# Antibody substitutions against a putative monooxygenase

Target, a putative monooxygenase from Roseisalinus antarcticus: MEQPVEQRLVAKITAVPGKEAELGQMLTRLVTDTRSEEGCLRYDLYQDPDDAGTWIFVENWASYEIWQKHVNGPGFQAFKKAIVGIAATGPYKFDDFA

Starting antibody Fv, with heavy chain (HC) and light chain (LC) each numbered sequentially: VH: QVQLVQSGAEVKETGESLNISCKVSGNGNTHYYVSWVRQMPGNGLEWMGRIYLRDSVINYRPSFQGHVTISADKSTSTAYLQWRSLKASDTAMYYCARSLNIYLFTGDIVQDFGIWGQGTMVTVSS VL: EIVMTQSPLTLPVTPGAPASISCRSSQSLLLSSGDNLLDWYLQKPGQSPQLLIYLASQRLSGVPDRFSGSGSGTDFTLKISRVEAEDVGVYYCMQNYKGYDFGQGTRLEIK

In silico complex, binder last:
């Protein structure tokens, strides 16, 4: 039986021009809600220093399976619907590989 | 932290068998592909095939199917590229690469070559 | 298989000057999501390839902002706003829409 391996991710999301503040508010609420989820070890939001409309998450989850429950969960699914017309690209999520 | 370490350079003769390896060190995650990429002398890059480490599902480029065998050992996080009978035209640098999994909001998963091994030079003389 | 065609094949550039590399695919790389499945890789002399740009325009973390990717469908471009000595090497586009196919490579040289 394998030991659970921490799932580490970086996510990137970019606002539609003119929607940067709206996206930022939505992402801040997402951080608050997500940090309360069981198995969320880190969920930090950063603004890209080279692009004020781009935001970066650093995420640590207790396991791949717990992270999958989050992304398929009602909270994150509702967020995905809510950002239509507000986010121009993303969210793109990547495994931690470096 | 994550590194791909390939087995050493090989000098072989036509008709010999060969097995080269690619060990993935890191945090024990198995939710990724390891691909093999060939670079013939003075030439560009050519994807050969890949294996998903968790379940050993393999995809080959059709032109390589039947000519090489890709396999993996999940317990050691090691992928392998094997020839039953080498040809002079197999002389090349062989890279392994671990996928970067990019999860799109539509549910699609995009697989790029995020981390590369150092390469294994295989020289086959007639 | 998707044929990937790069131009130019050799690109000599004065240090500090801009550089532009074209990549064309034999079929569209555009997903219904609006994302284009096109990567750019750099192979520096004596080194393994490294990923620079994914999804046609997205820089991998740690890649300098002088690198930018653009294009959609079948026509893609990699630009370097100001070439530095460390940028020397061979640049490959790669499609990952259906399997994986690399372009022939563009050798960037300092002249």
């Amino acid at each position: 039986m394998e030991q659970p391996v921490e799932q580490r991710l970086v996510a990137k999301i970019t606002a539609v021009p003119g929607k940067e503040a709206e996206l930022g508010q939505m992402l801040t609420r997402l951080v608050t809600d997500t940090r309360s989820e069981e198995g969320c070890l880190r969920y930090d939001l950063y603004q890209d220093p080279d692009d004020a409309g781009t935001w970066i998450f650093v995420e640590n989850w207790a396991s791949y399976e717990i992270w999958q429950k989050h992304v398929n969960g009602p909270g994150f699914q509702a967020f995905k619907k809510a950002i239509v017309g507000i986010a121009a690209t993303g969210p793109y999520k990547f495994d931690d590989f470096a | 932290q994550v590194q791909l370490v390939q087995s050493g350079a090989e000098v072989k003769e036509t008709g010999e068998s060969l097995n080269i390896s690619c060990k993935v060190s890191g945090n024990g995650n198995t939710h990724y592909y390891v691909s093999w990429v060939r670079q013939m002398p003075g030439n560009g890059l050519e994807w050969m095939g890949r294996i998903y480490l968790r379940d050993s599902v393999i995809n080959y480029r059709p032109s390589f199917q039947g000519h090489v065998t890709i396999s993996a050992d999940k317990s050691t996080s090691t992928a392998y590229l094997q020839w039953r009978s080498l040809k002079a035209s197999d002389t090349a640098m062989y890279y392994c690469a671990r996928s970067l999994n990019i999860y799109l909001f539509t549910g699609d998963i995009v697989q790029d070559f995020g981390i590369w091994g150092q390469g294994t030079m295989v020289t086959v003389s007639s | 298989e998707i044929v990937m065609t790069q131009s130019p094949l050799t690109l000599p550039v004065t240090p500090g000057a801009p550089a532009s590399i074209s990549c064309r695919s034999s079929q569209s790389l555009l997903l219904s999501s609006g994302d284009n499945l096109l990567d750019w890789y750099l192979q520096k002399p004596g080194q393994s390839p490294q990923l620079l740009i994914y999804l046609a325009s997205q820089r991998l973390s740690g890649v300098p902002d002088r690198f930018s990717g653009s294009g959609s469908g079948t026509d893609f471009t990699l630009k370097i706003s100001r070439v530095e000595a460390e940028d020397v090497g061979v640049y490959y586009c790669m499609q990952n829409y259906k399997g994986y196919d690399f372009g022939q490579g563009t050798r960037l040289e300092i002249k």

All structures and binding effects here are computed, not measured.

## Mutant 1

Q: Is the HC I102V/Y103V/L104K mutant predicted to bind more strongly than the starting design, the initial template?

A: No, far more weakly. In the template, HC I102 rests on target F94 and HC L104 on target Y92, while HC Y103 lies against target W67 and K93 and forms a backbone hydrogen bond with K93. The mutant cannot be placed reliably, but shrinking two side chains and charging a third plausibly undermines this packing.

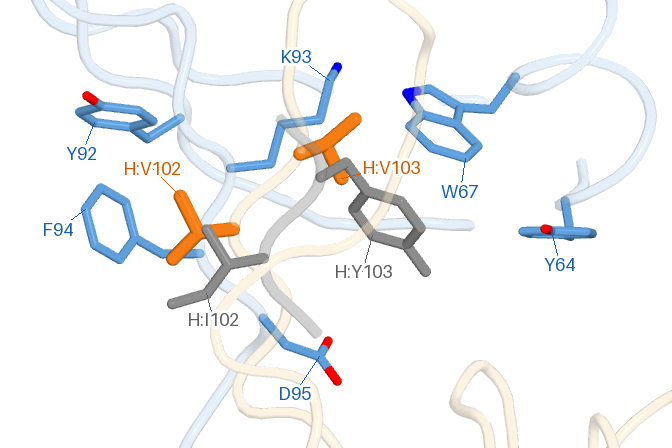
HC Y103V and I102V near target W67, K93 and F94, with old side chains gray, new ones orange and target residues blue. Only one of the repeated predictions is pictured each time, with dashes for its possible hydrogen bonds; a bond that most other predictions lack is treated as absent in the text.

## Mutant 2

Q: How does HC L100V/I102V/Y103W look for binding?

A: Poor; predicted binding deteriorates sharply. HC L100 normally covers target F94 and F97, and HC I102 also meets F94. The new contacts are uncertain. Valines may fall short of these rings, or tryptophan may fit badly beside target W67.

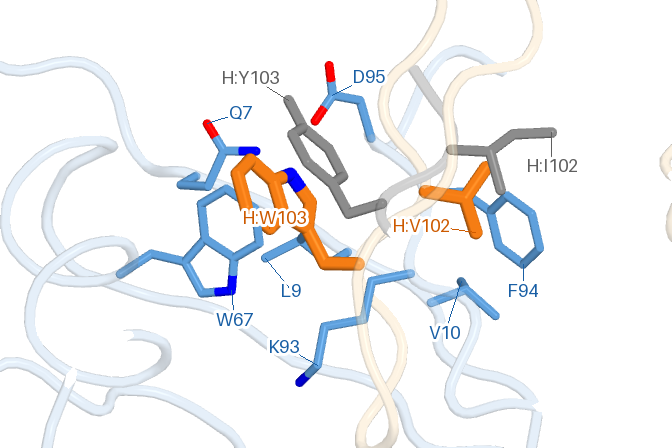
HC Y103W and I102V, overlaid on the template's pose, near target W67, K93 and F94.

## Mutant 3

Q: Is binding worse or better with HC H31Y/L100V and LC Q58W?

A: Much worse, by prediction. In the template, HC H31 meets target Y64 and HC L100 meets target F94 and F97, while LC Q58 hydrogen-bonds to target K12 and leans on Y92. Tryptophan lacks glutamine's acceptor oxygen, but without a dependable model of the complex, no single substitution can be blamed.

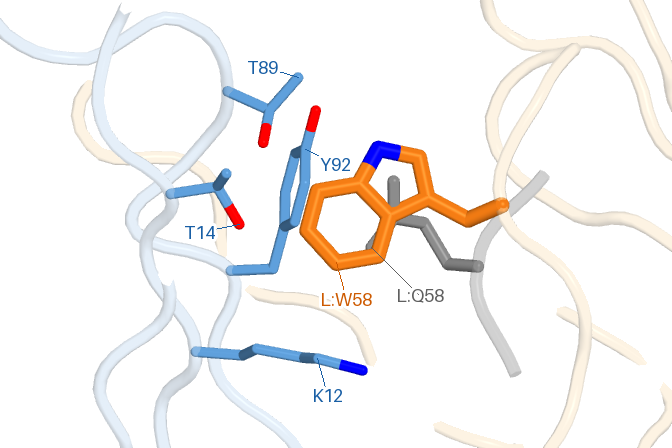
LC Q58W with target K12, T14, T89 and Y92.

## Mutant 4

Q: Following HC I102F/F105L and LC L55V, how does the binder compare with the template?

A: It is predicted to bind far worse. The original residues contact target F94, P91 and Y92, respectively, and the HC F105 backbone hydrogen-bonds to target K80. No clear binding mode emerges. All three replacements remain hydrophobic, which suggests that shape matters too.

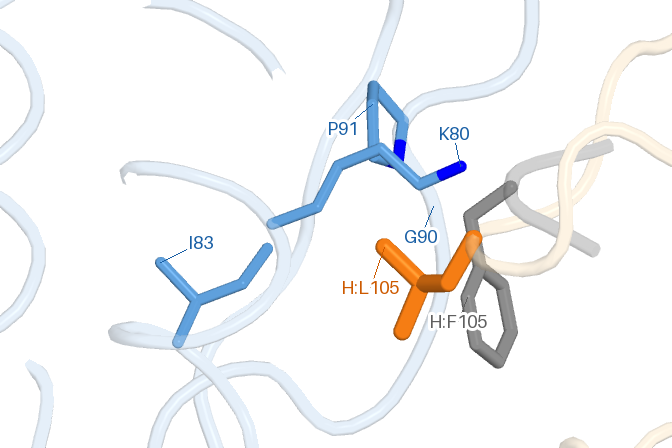
HC F105L with target K80, I83, G90 and P91.

## Mutant 5

Q: Might the HC G28N/Y103R/I115H mutant be expected to bind more poorly?

A: Yes, poorer binding is expected. HC R103 keeps the tyrosine's contacts and adds packing against target L9 and Y64, a hydrogen bond to Q7 and a salt bridge with D95. However, HC H115 trades packing on target F97 for a hydrogen bond to D96, and HC L100 and LC L60 also leave F97. HC N28 makes no lasting contact, and HC N27 loses target V5. The lost nonpolar packing may outweigh the gains.

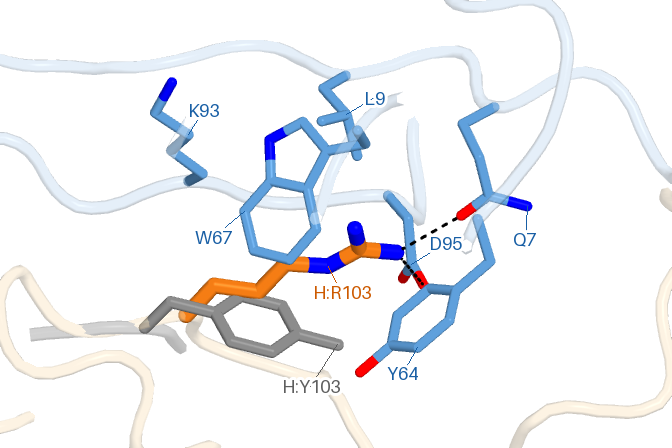
HC Y103R with target Q7, L9, Y64, W67, K93 and D95.

## Mutant 6

Q: Is the HC L100I/Y103W/L104E mutant a stronger binder than the template?

A: No, it is predicted to be far weaker. The replaced residues cover target F94, F97, W67, K93 and Y92, and where their successors sit is unclear. Glutamate seems a poor substitute for leucine against the ring of target Y92, though the other substitutions may contribute.

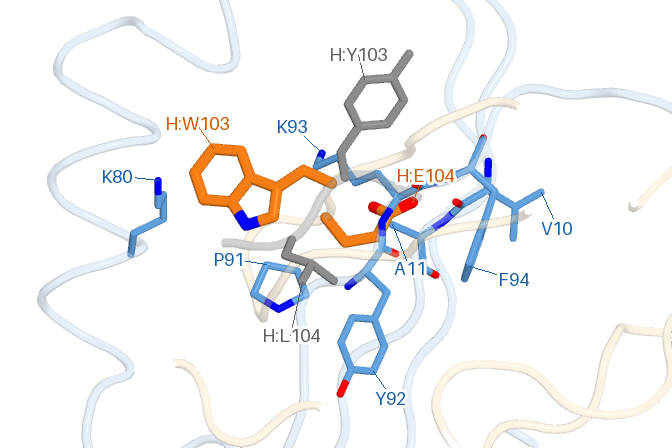
HC Y103W and L104E, overlaid on the template's pose, near target P91, Y92 and K93.

## Mutant 7

Q: How does HC N29Y/Y52H/L100Q look for binding?

A: Promising: predicted binding improves, and this mutant becomes the template. In CDR-H1, HC N29 only grazes target V5 and D95, whereas tyrosine packs against V5, Q7 and D95 and hydrogen-bonds to the last two. A long ring with a polar tip seems well suited to this partly polar patch.

That is the likeliest source of the gain, although it is not tested alone. HC position 52 has no steady contact either way, and HC Q100 gives up the leucine's packing. HC N27 also loses its packing on target V5, as does LC L60 on target F97.

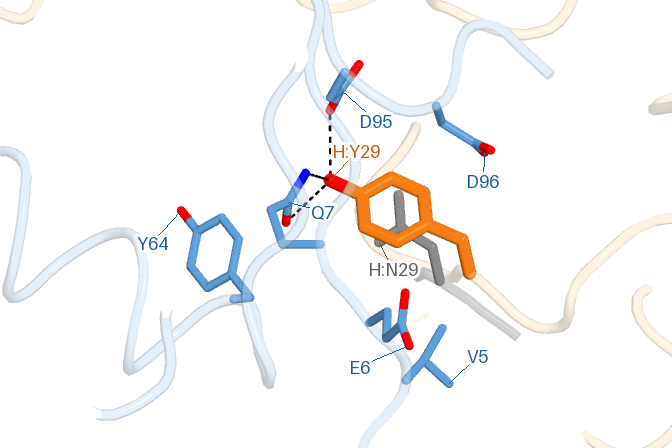
HC N29Y with target V5, Q7 and D95.

## Mutant 8

Q: Is binding worse or better with HC Y29N/G107D and LC L60A?

A: The prediction is much worse. Neither HC G107 nor LC L60 steadily contacts the target in the template, so losing the hold of HC Y29 on target V5, Q7 and D95 is the simplest explanation. The mutant's placement is too uncertain to confirm it.

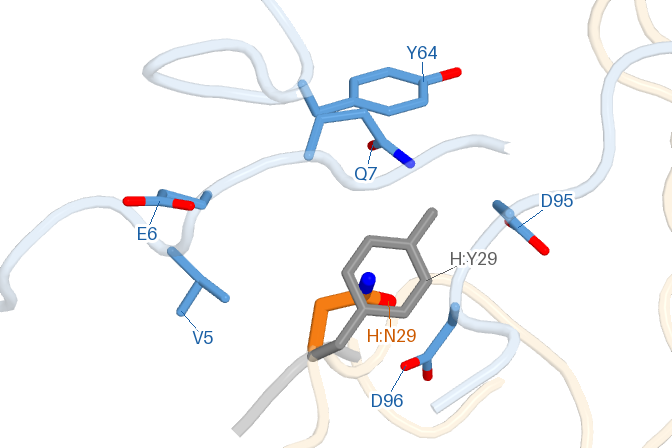
HC Y29N, overlaid on the template's pose, near target V5, Q7 and D95.

## Mutant 9

Q: Following HC Q100K/Y103V and LC D35Y, how does the binder compare with the template?

A: It is computed to bind far worse. The template's HC Y103 lies against target W67, K93 and D95 and hydrogen-bonds to D95, while LC D35 hydrogen-bonds to target Y92. HC Q100 makes only glancing contact. No trustworthy pose results, but valine probably lacks the needed reach, and tyrosine may crowd target Y92.

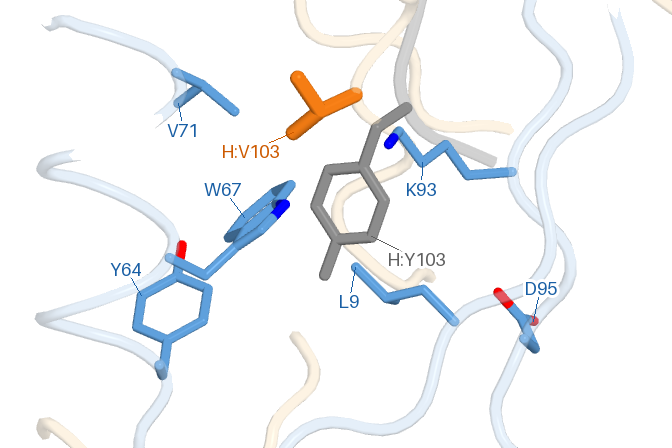
HC Y103V with target L9, W67, K93 and D95.

## Mutant 10

Q: Might HC I102K/Y103N with LC Y54F be expected to weaken binding?

A: Yes, much poorer binding is expected. HC I102 and the framework residue LC Y54 both press on target F94 in the template. The new arrangement is unresolved, but two polar replacements in CDR-H3 plausibly spoil its packing on target Y92, F94 and W67.

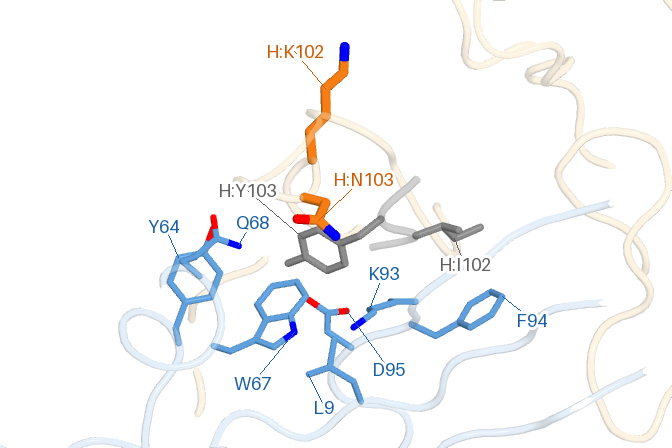
HC Y103N and I102K, overlaid on the template's pose, near target W67, K93 and F94.

## Mutant 11

Q: Is the mutant with HC R98F/Q100V and LC D35Y a stronger binder than the template?

A: No, far weaker by prediction. Both HC residues only brush the target in the template, whereas LC D35, in CDR-L1, hydrogen-bonds to target Y92. Losing that bond is a reasonable suspect, though the mutant's own contacts cannot be established.

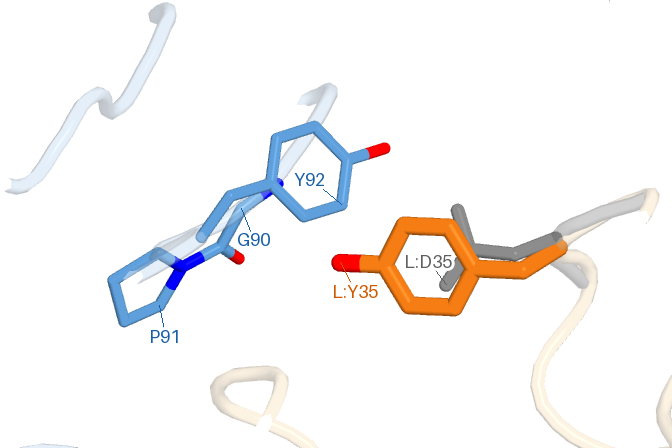
LC D35Y, overlaid on the template's pose, near target G90, P91 and Y92.

## Mutant 12

Q: How does HC I58T/I109V/G114R look for binding?

A: Promising: modelled binding improves, and all three substitutions enter the template. HC positions 58 and 109 have no steady target contact before or after, and HC R114 only skims target F94 and F97. Elsewhere, HC Q100 gains hydrogen bonds to the backbone and side chain of target D95, while LC Q58 loses its bond to target K12. CDR-H3 may settle differently, but the substituted residues' own contacts do not explain the gain.

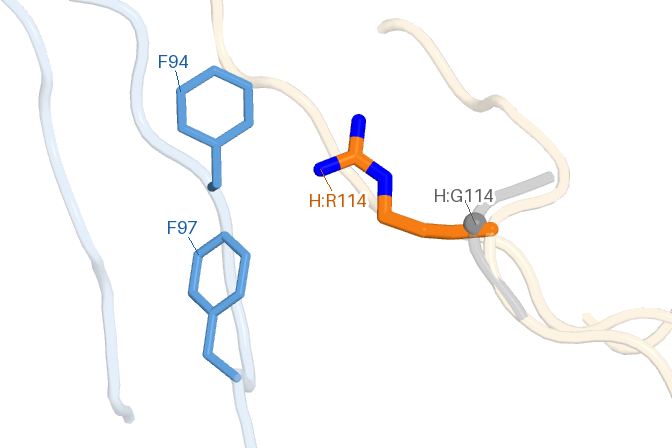
HC G114R with target F94 and F97.

## Mutant 13

Q: Is binding worse or better with HC N27D/R98N and LC D35R?

A: Far worse, as computed. In this template HC R98 forms a salt bridge with target D96, which neutral asparagine cannot keep. Arginine at LC 35 reverses the charge of a hydrogen-bond partner of target Y92, while HC N27 has little contact to lose. Either of the first two changes could be costly, but there is no reliable pose to check.

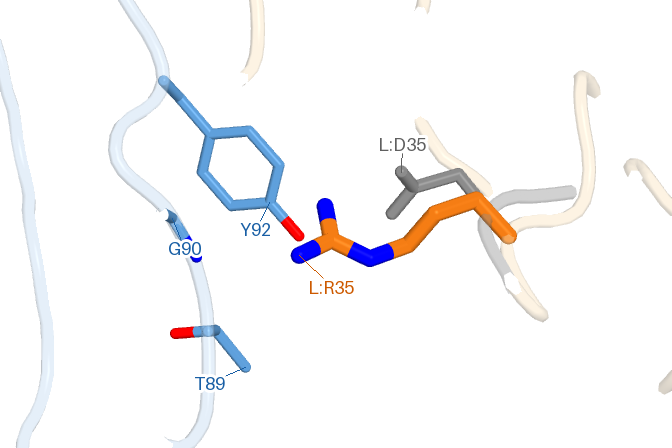
LC D35R, overlaid on the template's pose, near target T89, G90 and Y92.

## Mutant 14

Q: Following HC Y29S/Q100L/F105D, how does the binder compare with the template?

A: Its predicted binding is much worse. HC S29 merely grazes target V5, losing the tyrosine's bonds to Q7 and D95. HC L100 rests on target F94 without the glutamine's bonds to D95. HC D105 touches target K80 but loses the backbone hydrogen bond to it and the packing on P91. The salt bridge from HC R54 to target E65 also goes. Gains elsewhere, including a bond from LC Q58 to target K12, apparently cannot compensate.

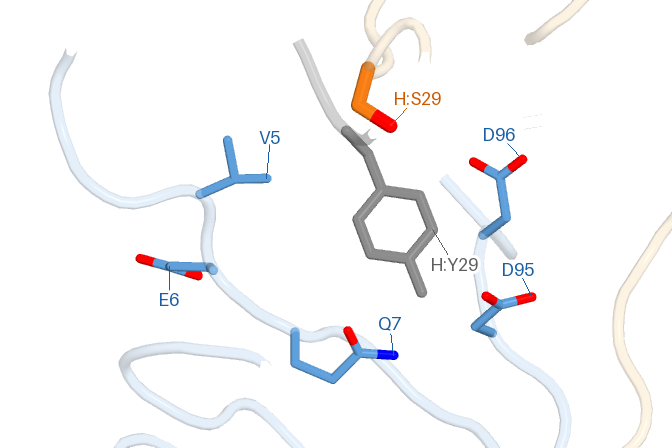
HC Y29S with target V5, Q7 and D95.

## Mutant 15

Q: Might the mutant with HC Y103A/L104K and LC L55Y be expected to bind more poorly?

A: Yes, far poorer binding is expected. Alanine removes the ring lying against target W67, K93 and D95, and the other substitutions replace two leucines that contact target Y92. The complex is not modelled convincingly, so disrupted packing at these sites remains an inference.

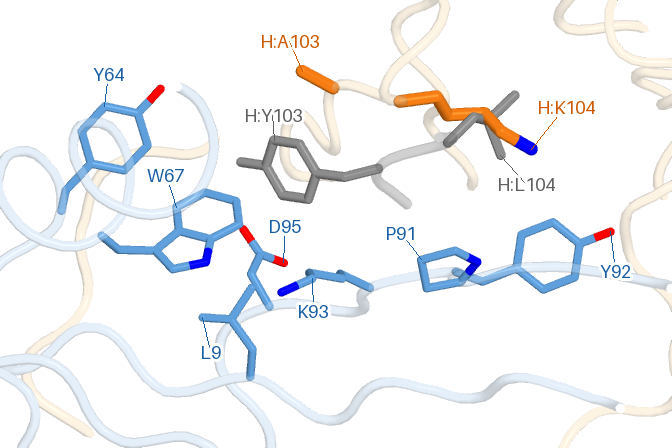
HC Y103A and L104K, overlaid on the template's pose, near target W67, Y92 and K93.

## Mutant 16

Q: Is the HC I102V/G107D/D112T mutant a stronger binder than the template?

A: Yes, it is predicted to be stronger, and it becomes the template. HC D107 forms a salt bridge with target K80, where glycine has no steady contact. HC V102 still meets target F94, and HC position 112 stays out of steady contact. HC F105 gains target G90, while HC Q100 loses one bond to target D95 and HC Y103 its packing there.

The new charge pair is a plausible cause, though not an isolated one. Both HC I102V and G107D appear in earlier losing mutants, so a poor combination does not condemn each member.

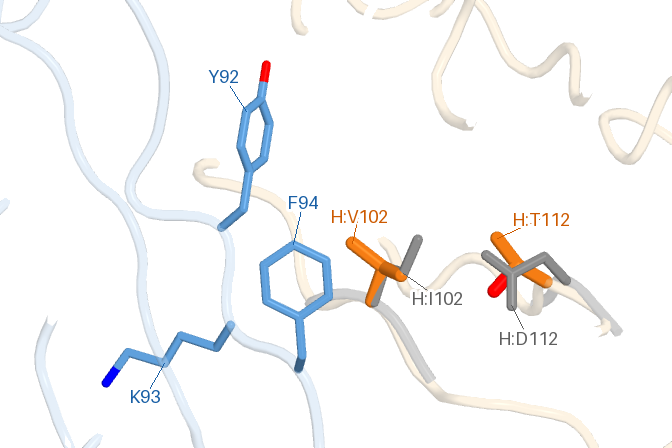
HC I102V and D112T with target Y92, K93 and F94.

## Mutant 17

Q: How does HC Y29N/Q100R/L104I look for binding?

A: Poor; computed binding falls steeply. HC N29 loses the tyrosine's hydrogen bonds and packing with target Q7 and D95. HC R100 lies against target F94 and D96 but gives up F97 and the bond to the D95 backbone. HC N101 also loses its backbone pairing with D95, and HC F105 leaves target I83 and G90. Since HC I104 retains target Y92, the other two substitutions look more responsible.

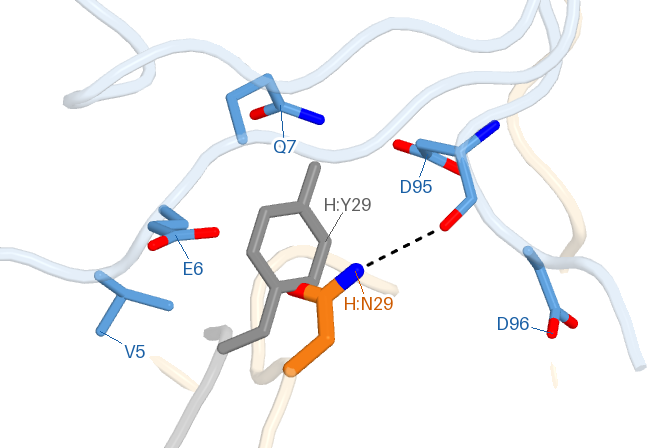
HC Y29N with target V5, Q7 and D95.

## Mutant 18

Q: Is binding worse or better with HC Y29N/Q100L/T112D?

A: Much worse, the prediction says. All three restore starting residues. HC N29 only brushes target V5 and D96, and HC L100 keeps target F94 but loses F97 and the bond to the D95 backbone. HC D112 has no lasting contact. Although HC Y103 regains contact with target D95, the hydrogen bonds lost at HC 29 and 100 probably count for more.

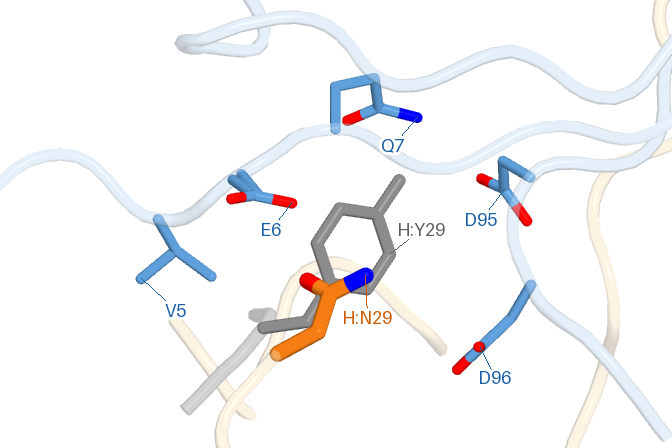
HC Y29N with target V5, Q7, D95 and D96.

## The resulting design

The overall best is mutant 16, which carries HC N29Y/Y52H/I58T/L100Q/I102V/G107D/I109V/D112T/G114R and an unchanged LC. Its interface is modelled with confidence, and it is predicted to bind far better than the start.

Final sequence: VH: QVQLVQSGAEVKETGESLNISCKVSGNGYTHYYVSWVRQMPGNGLEWMGRIHLRDSVTNYRPSFQGHVTISADKSTSTAYLQWRSLKASDTAMYYCARSQNVYLFTDDVVQTFRIWGQGTMVTVSS VL: EIVMTQSPLTLPVTPGAPASISCRSSQSLLLSSGDNLLDWYLQKPGQSPQLLIYLASQRLSGVPDRFSGSGSGTDFTLKISRVEAEDVGVYYCMQNYKGYDFGQGTRLEIK

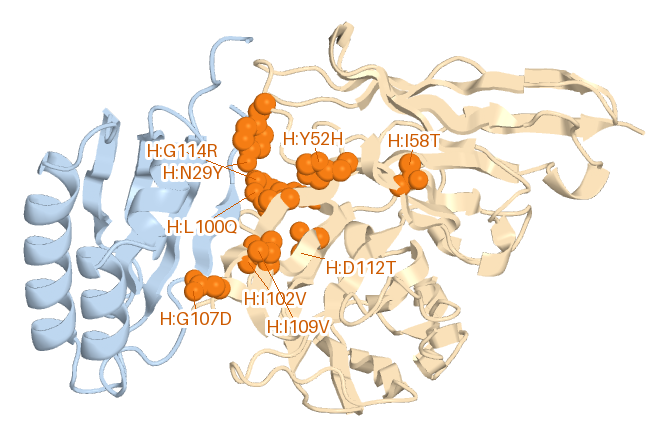
The final complex, with the target pale blue, the binder pale orange and side chains that differ from the start as orange spheres.

## What this target wants from a binder

The predictions favor a CDR-H3 running along the target's Y92 to D95 strand, with HC N101 and Y103 pairing backbone to backbone with target D95 and K93. Nonpolar packing surrounds this pairing. HC Y103 meets target L9 and W67, valine or isoleucine at HC 102 meets target F94, HC L104 meets target Y92, HC F105 meets target I83 and P91, and HC I115 meets target F97. LC Y54 and L55 help cover target F94 and Y92.

The favored polar partners are HC Y29 for target Q7 and D95, HC Q100 for the target D95 backbone, and LC D35 for target Y92. Salt bridges join HC D107 to target K80 and HC R54 to target E65.

The predictions argue against shrinking HC Y29, replacing HC Y103 or LC D35, placing charges at HC 102, 104 or 105, and uncovering target F97. Each warning rests on combined substitutions, so the recurring ones deserve the most weight.